# Designing a nanobody against a DUF721 protein

The target is a DUF721 domain-containing protein from the Parcubacteria group.

Target sequence: MFNDIQSIFLKTIKRSGLGKRVEEAQVLESFNKVIDQLLPGDLRDKVRPMYFNQGSLAVASLSSFATDEIKAKESEIIKIINQELAGFVVKKFIYLT

Starting nanobody, numbered sequentially along the chain: QVQLVESGGGLVQAGGSLRLSCAASGSIPSTHNHGWYRQAPGKERELVAAIFPGGPTYYADSVKGRFTISRDNAKNTVYLQMNSLKPEDTAVYYCNFREWEDEGGTRIVTRYWGKGTPVTVSS

All structures and binding outcomes described here are computed predictions, not measurements.

## CDR3 and its neighbours at the interface

Q: What does N96G, in the binder's CDR3, do to the starting design?

A: It makes a far poorer predicted binder. Binder Asn96 hydrogen-bonds to target Gln37, whereas glycine has no side chain to offer, and the candidate finds no reliable placement on the target. Both the missing amide and a looser backbone could contribute. The starting sequence remains the working design.

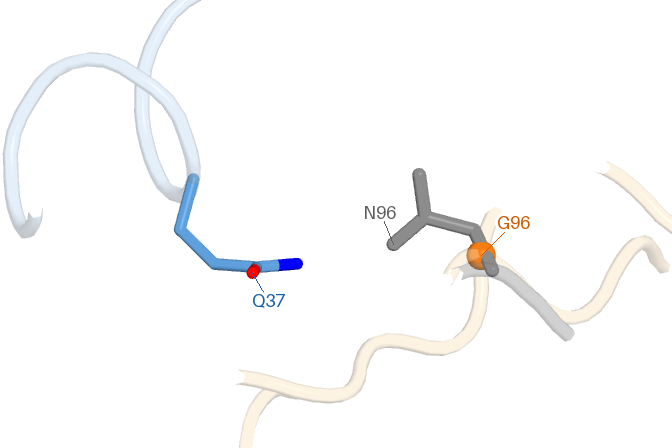
N96G beside target Gln37, with the old side chain in gray, the new in orange and target residues in blue. Throughout, dashed lines are the polar contacts of just the one model drawn; the text goes by what most predictions agree on, which may be fewer bonds.

Q: How does T57N, in CDR2, fare?

A: It underperforms badly in silico. Binder Thr57 only grazes target Glu76, yet with asparagine the modelled complex becomes uncertain. So faint a contact does not explain so large a loss.

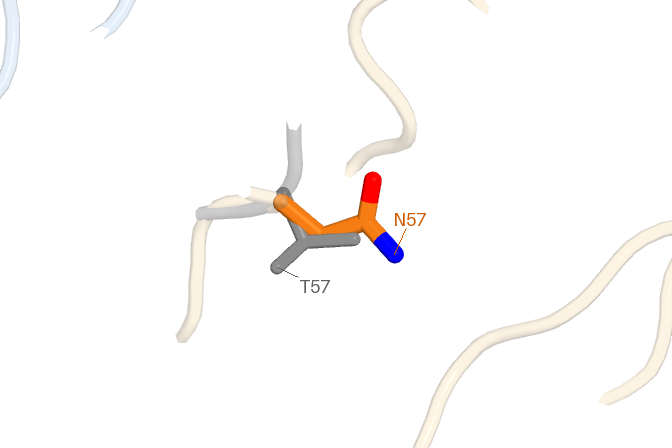
T57N laid onto the earlier design's pose, with no target residue near enough to draw.

Q: What follows from W100E/R111D, both in CDR3?

A: The predicted effect is negative. Binder Trp100 lies against target Asn32, Lys33 and Asp36, while binder Arg111 forms a salt bridge with Asp36 and rests against the target's similarly charged Arg44. The candidate has no dependable pose. Its new carboxylates may repel Asp36, though neither substitution can be singled out.

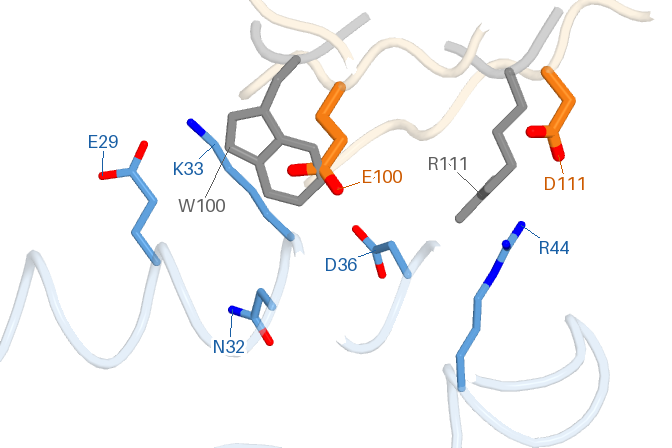
W100E/R111D with target Glu29, Asn32, Lys33, Asp36 and Arg44.

Q: How does H34L/V109N, spanning CDR1 and CDR3, compare?

A: It is a much poorer predicted binder. Binder His34 only brushes target Gln37, as binder Val109 does target Asp36, but no convincing complex emerges once they are replaced. These marginal contacts leave the result unexplained.

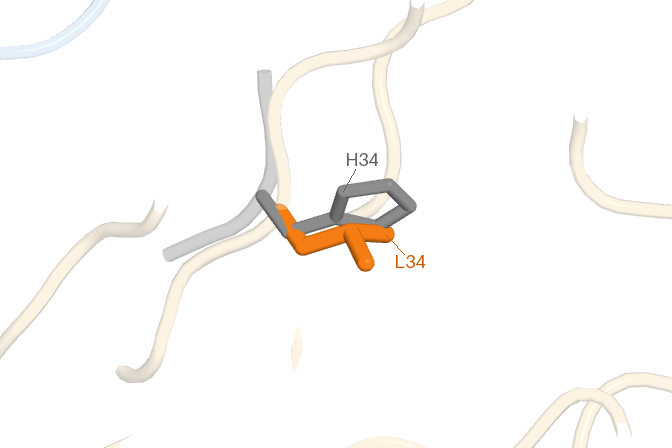
H34L, with no target residue close enough to show.

Q: What comes of D102I/R111D in CDR3?

A: The predicted effect is strongly negative. Replacing binder Asp102 removes a negative charge near target Glu29, but replacing Arg111 turns the salt-bridge partner of target Asp36 into another acid. The candidate cannot be placed with confidence. Both candidates carrying R111D lose ground, which casts suspicion on the charge reversal without isolating it.

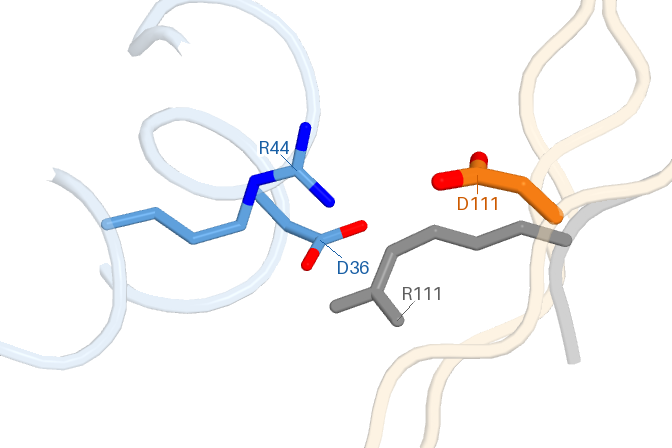
R111D laid onto the earlier design's pose, beside target Asp36 and Arg44.

Q: What is the effect of Y58V in CDR2?

A: The candidate underperforms by a wide margin in silico. Binder Tyr58 rests against target Leu38 and Glu76, and with valine no trustworthy pose is found. Valine is hydrophobic, but probably too short to cover the surface that the aromatic ring reaches.

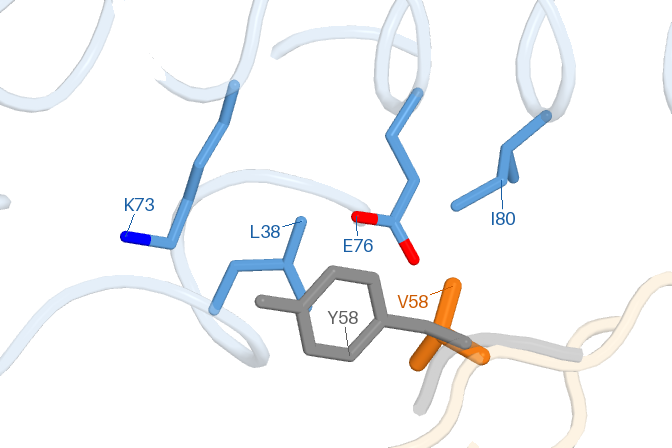
Y58V with target Leu38, Lys73, Glu76 and Ile80.

Q: How does the single CDR3 substitution W100Q turn out?

A: A far poorer predicted binder results. The broad indole of binder Trp100 covers target Asn32, Lys33 and Asp36, and the glutamine candidate has no well-defined placement. Neither glutamine nor glutamate supplies a large, flat surface, which may be what this stretch of helix needs. The contacts do not reveal why W100E/R111D loses less.

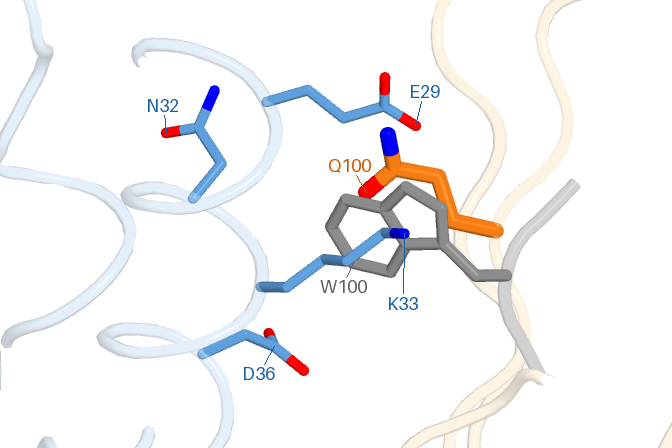
W100Q with target Glu29, Asn32, Lys33 and Asp36.

Q: What happens with N96T, also in CDR3?

A: The predicted effect is large and negative. Binder Asn96 hydrogen-bonds to target Gln37, and with threonine the binding arrangement is uncertain. Threonine can form hydrogen bonds too, but it is shorter and branched. Together with N96G, this suggests that the reach and geometry of the amide matter.

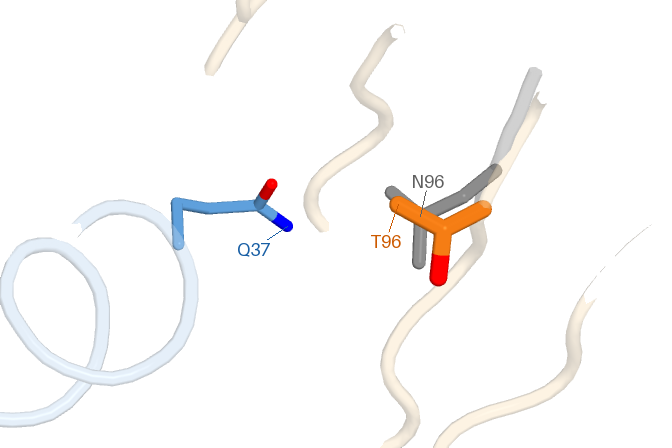
N96T beside target Gln37.

## CDR2 and the helical surface it faces

Q: What does G54A, in CDR2, bring?

A: It gives a far better predicted binder. Binder Gly54 has no consistent contact with the target, whereas Ala54 sits against target Glu84 and makes a backbone hydrogen bond to it. The methyl group adds a little surface and may also steady the loop in a suitable shape, since alanine is less flexible than glycine. G54A enters the working design.

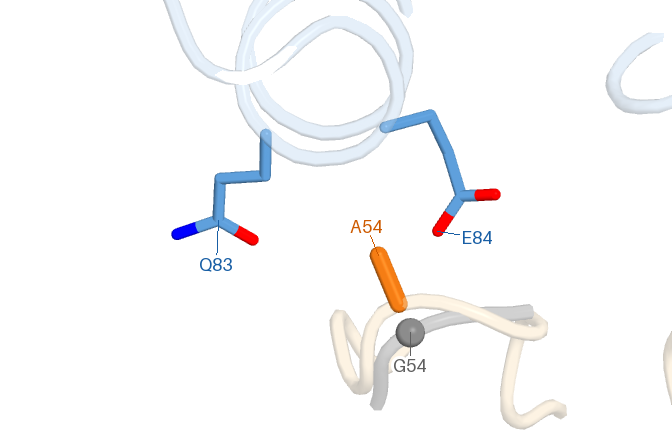
G54A with target Gln83 and Glu84.

Q: How does the working design respond to A50L/N96F, in CDR2 and CDR3?

A: The candidate underperforms severely in silico. Binder Ala50 lies against target Gln37, which binder Asn96 only skims in this working design. With leucine and phenylalanine, no reliable complex is predicted. The larger side chains may crowd Gln37, but their separate effects are unknown.

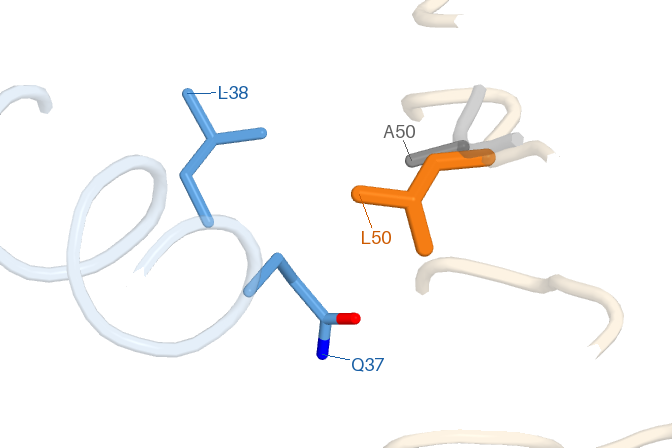
A50L with target Gln37 and Leu38.

Q: What about P56A in CDR2?

A: The predicted effect is positive. Binder Ala56 keeps proline's contacts with target Ile80, Gln83 and Glu84 and adds a backbone hydrogen bond to Glu84, as does neighbouring binder Gly55. Unlike proline, alanine has a backbone NH to donate, which plausibly helps the loop cradle the carboxylate. Elsewhere, binder Leu47 gains contact with target Gln37, and binder Tyr58 trades target Lys73 for Ile80. P56A is carried forward.

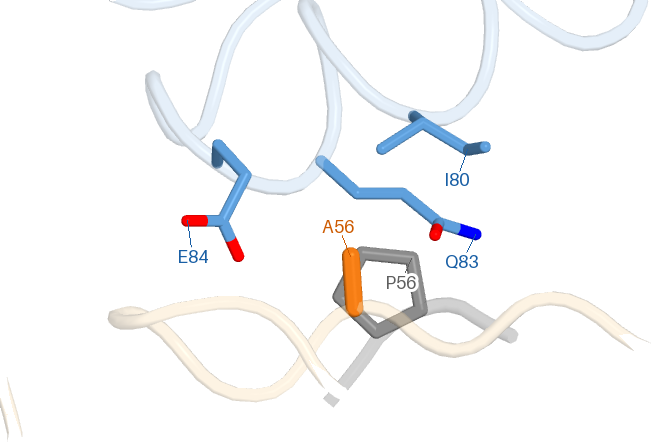
P56A with target Ile80, Gln83 and Glu84.

## CDR3, CDR1 and the target's charged patch

Q: Where does E99Q/E103V, in CDR3, stand?

A: It outperforms the working design in silico. Neither binder position makes a lasting target contact before or after, so the contacts offer no explanation. Removing two negative charges might ease the approach to a site with several acidic residues, or alter the loop's shape. Both substitutions are kept, with no way to divide the credit.

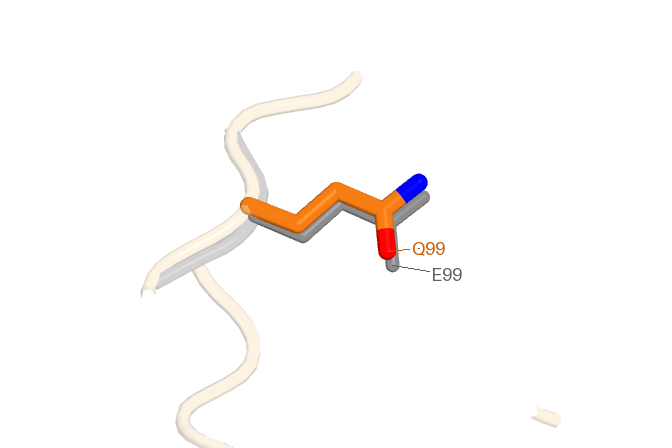
E99Q, with no target residue near enough to appear.

Q: What results from P53Y/R107H, in CDR2 and CDR3?

A: This is a poorer predicted binder. Binder Pro53 hardly meets target Lys33 and Glu84, while Tyr53 gains a backbone hydrogen bond to Glu84. Binder Arg107, though close to the positive Lys33, forms a salt bridge with target Glu29, which the mostly neutral His107 merely leans against. Binder Phe52 also gains contact with target Leu38, and binder Asn33 loses its hydrogen bond to target Gln37. The lost polar interactions may outweigh the gains.

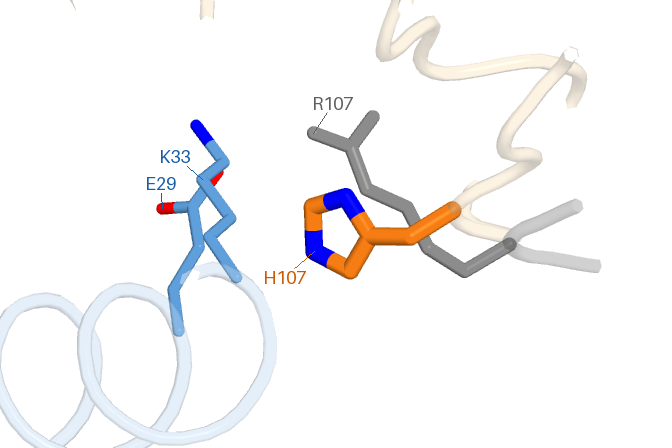
R107H with target Glu29 and Lys33.

Q: How does N33T/R111K, in CDR1 and CDR3, perform?

A: It underperforms heavily in silico. Binder Asn33 hydrogen-bonds to target Gln37 and the backbone of target Lys33, and binder Arg111 pairs with target Asp36. The replacements preserve polarity and charge, yet the candidate lacks a credible pose. Side-chain shape may therefore matter at one or both positions.

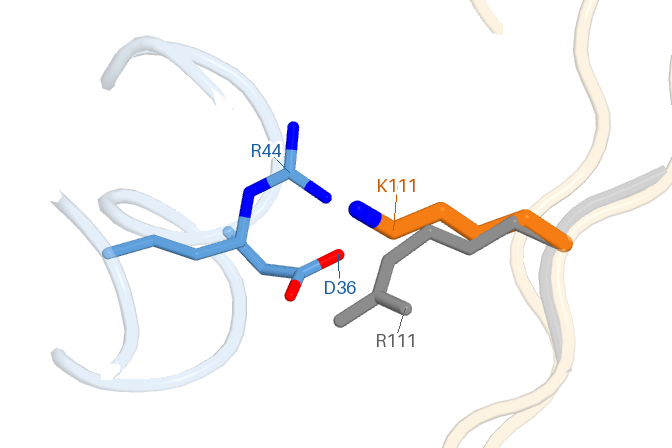
R111K laid onto the earlier design's pose, beside target Asp36 and Arg44.

Q: What does T31D do in CDR1?

A: The predicted effect is about neutral. Binder Thr31 scarcely reaches target Lys33, whereas Asp31 forms a salt bridge with it but also sits near the negative target Glu29. Attraction and repulsion may cancel, and the working design keeps threonine.

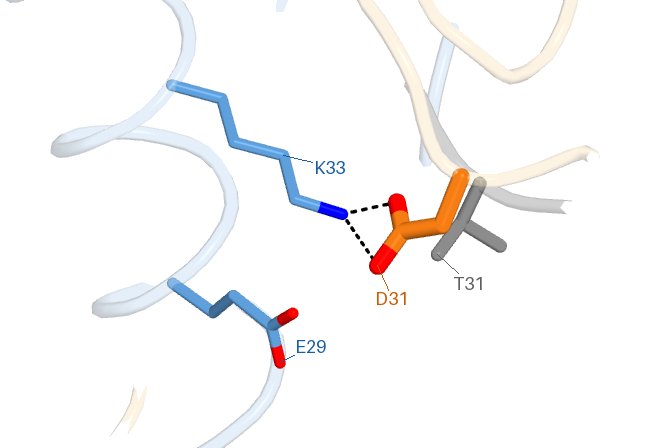
T31D with target Glu29 and Lys33.

Q: And what of N33A, in the same loop?

A: It yields a much poorer predicted binder. Alanine cannot reproduce the hydrogen bonds from binder Asn33 to target Gln37 and the Lys33 backbone, and the modelled placement becomes unreliable. Changing this position alone is enough for a large loss, which suggests that the missing amide also hurts N33T/R111K.

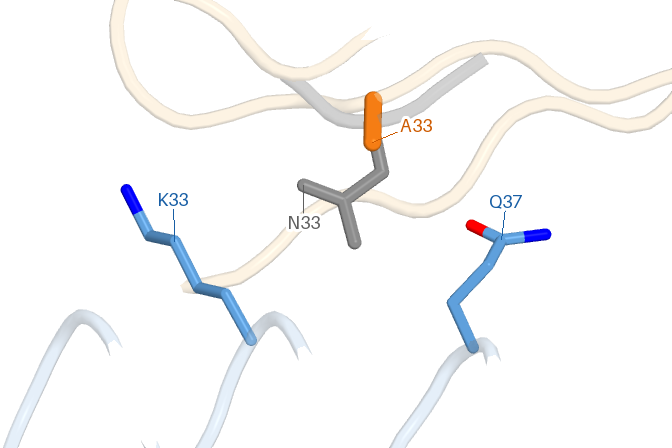
N33A laid onto the earlier design's pose, beside target Lys33 and Gln37.

Q: How does T31D/D102S, in CDR1 and CDR3, compare?

A: It is roughly level with the working design in silico. Binder Asp31 again replaces threonine's faint contact with a salt bridge to target Lys33, close to target Glu29. Neither aspartate nor serine at binder position 102 holds a target contact, consistent with D102S adding little. Neither substitution is kept.

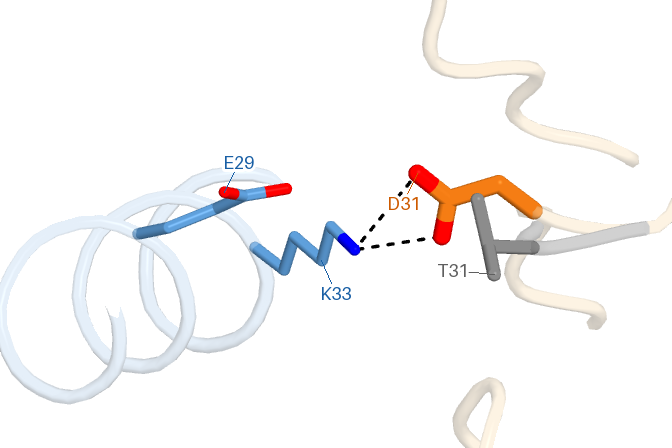
T31D in the paired candidate, with target Glu29 and Lys33.

## The interface as a whole

The best design carries G54A/P56A/E99Q/E103V. It is a far better predicted binder than the starting nanobody, and its interface is modelled with confidence.

Final sequence: QVQLVESGGGLVQAGGSLRLSCAASGSIPSTHNHGWYRQAPGKERELVAAIFPAGATYYADSVKGRFTISRDNAKNTVYLQMNSLKPEDTAVYYCNFRQWEDVGGTRIVTRYWGKGTPVTVSS

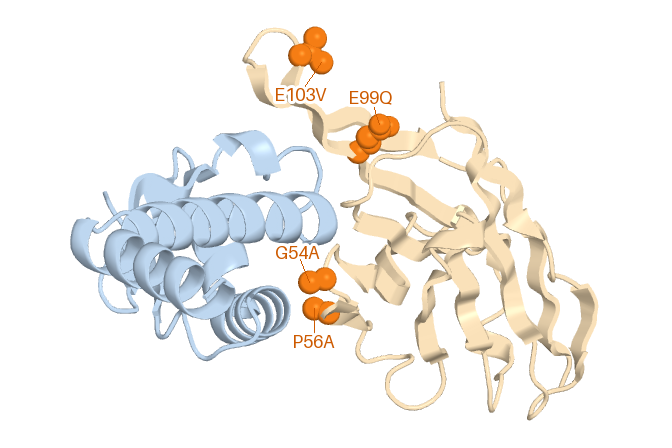
The final complex, with the target in pale blue, the binder in pale orange and side chains that differ from the start as orange spheres.

Around target Gln37, the predictions favor well-placed hydrogen-bonding side chains: binder Asn33, Asn96 and framework Tyr37. Binder Leu47 and Ala50 supply close nonpolar contact. Aromatic rings cover the nearby helical surface, with binder Phe52 and Tyr58 together spanning target Val34, Leu38 and Ile80, and binder Trp100 lying over target Lys33 and Asp36.

At target Glu84, the predictions favor small residues with available backbone NH groups, as in binder Ala54, Gly55 and Ala56. Other target acids pair with arginines: Asp36 with binder Arg98 and Arg111, and Glu29 with binder Arg107. Support for these arginines comes from modelled contacts and, for Arg107 and Arg111, combined substitutions. Neutral residues at binder positions 99 and 103 are favored as a pair.

The predictions argue against shortening the asparagines, giving up the rings at binder positions 58 and 100, adding bulk at 50 and 96 together, or placing acids opposite target Asp36. A new salt bridge beside a like charge may bring no net gain, and even a position with little contact, such as binder Thr57, may be costly to change.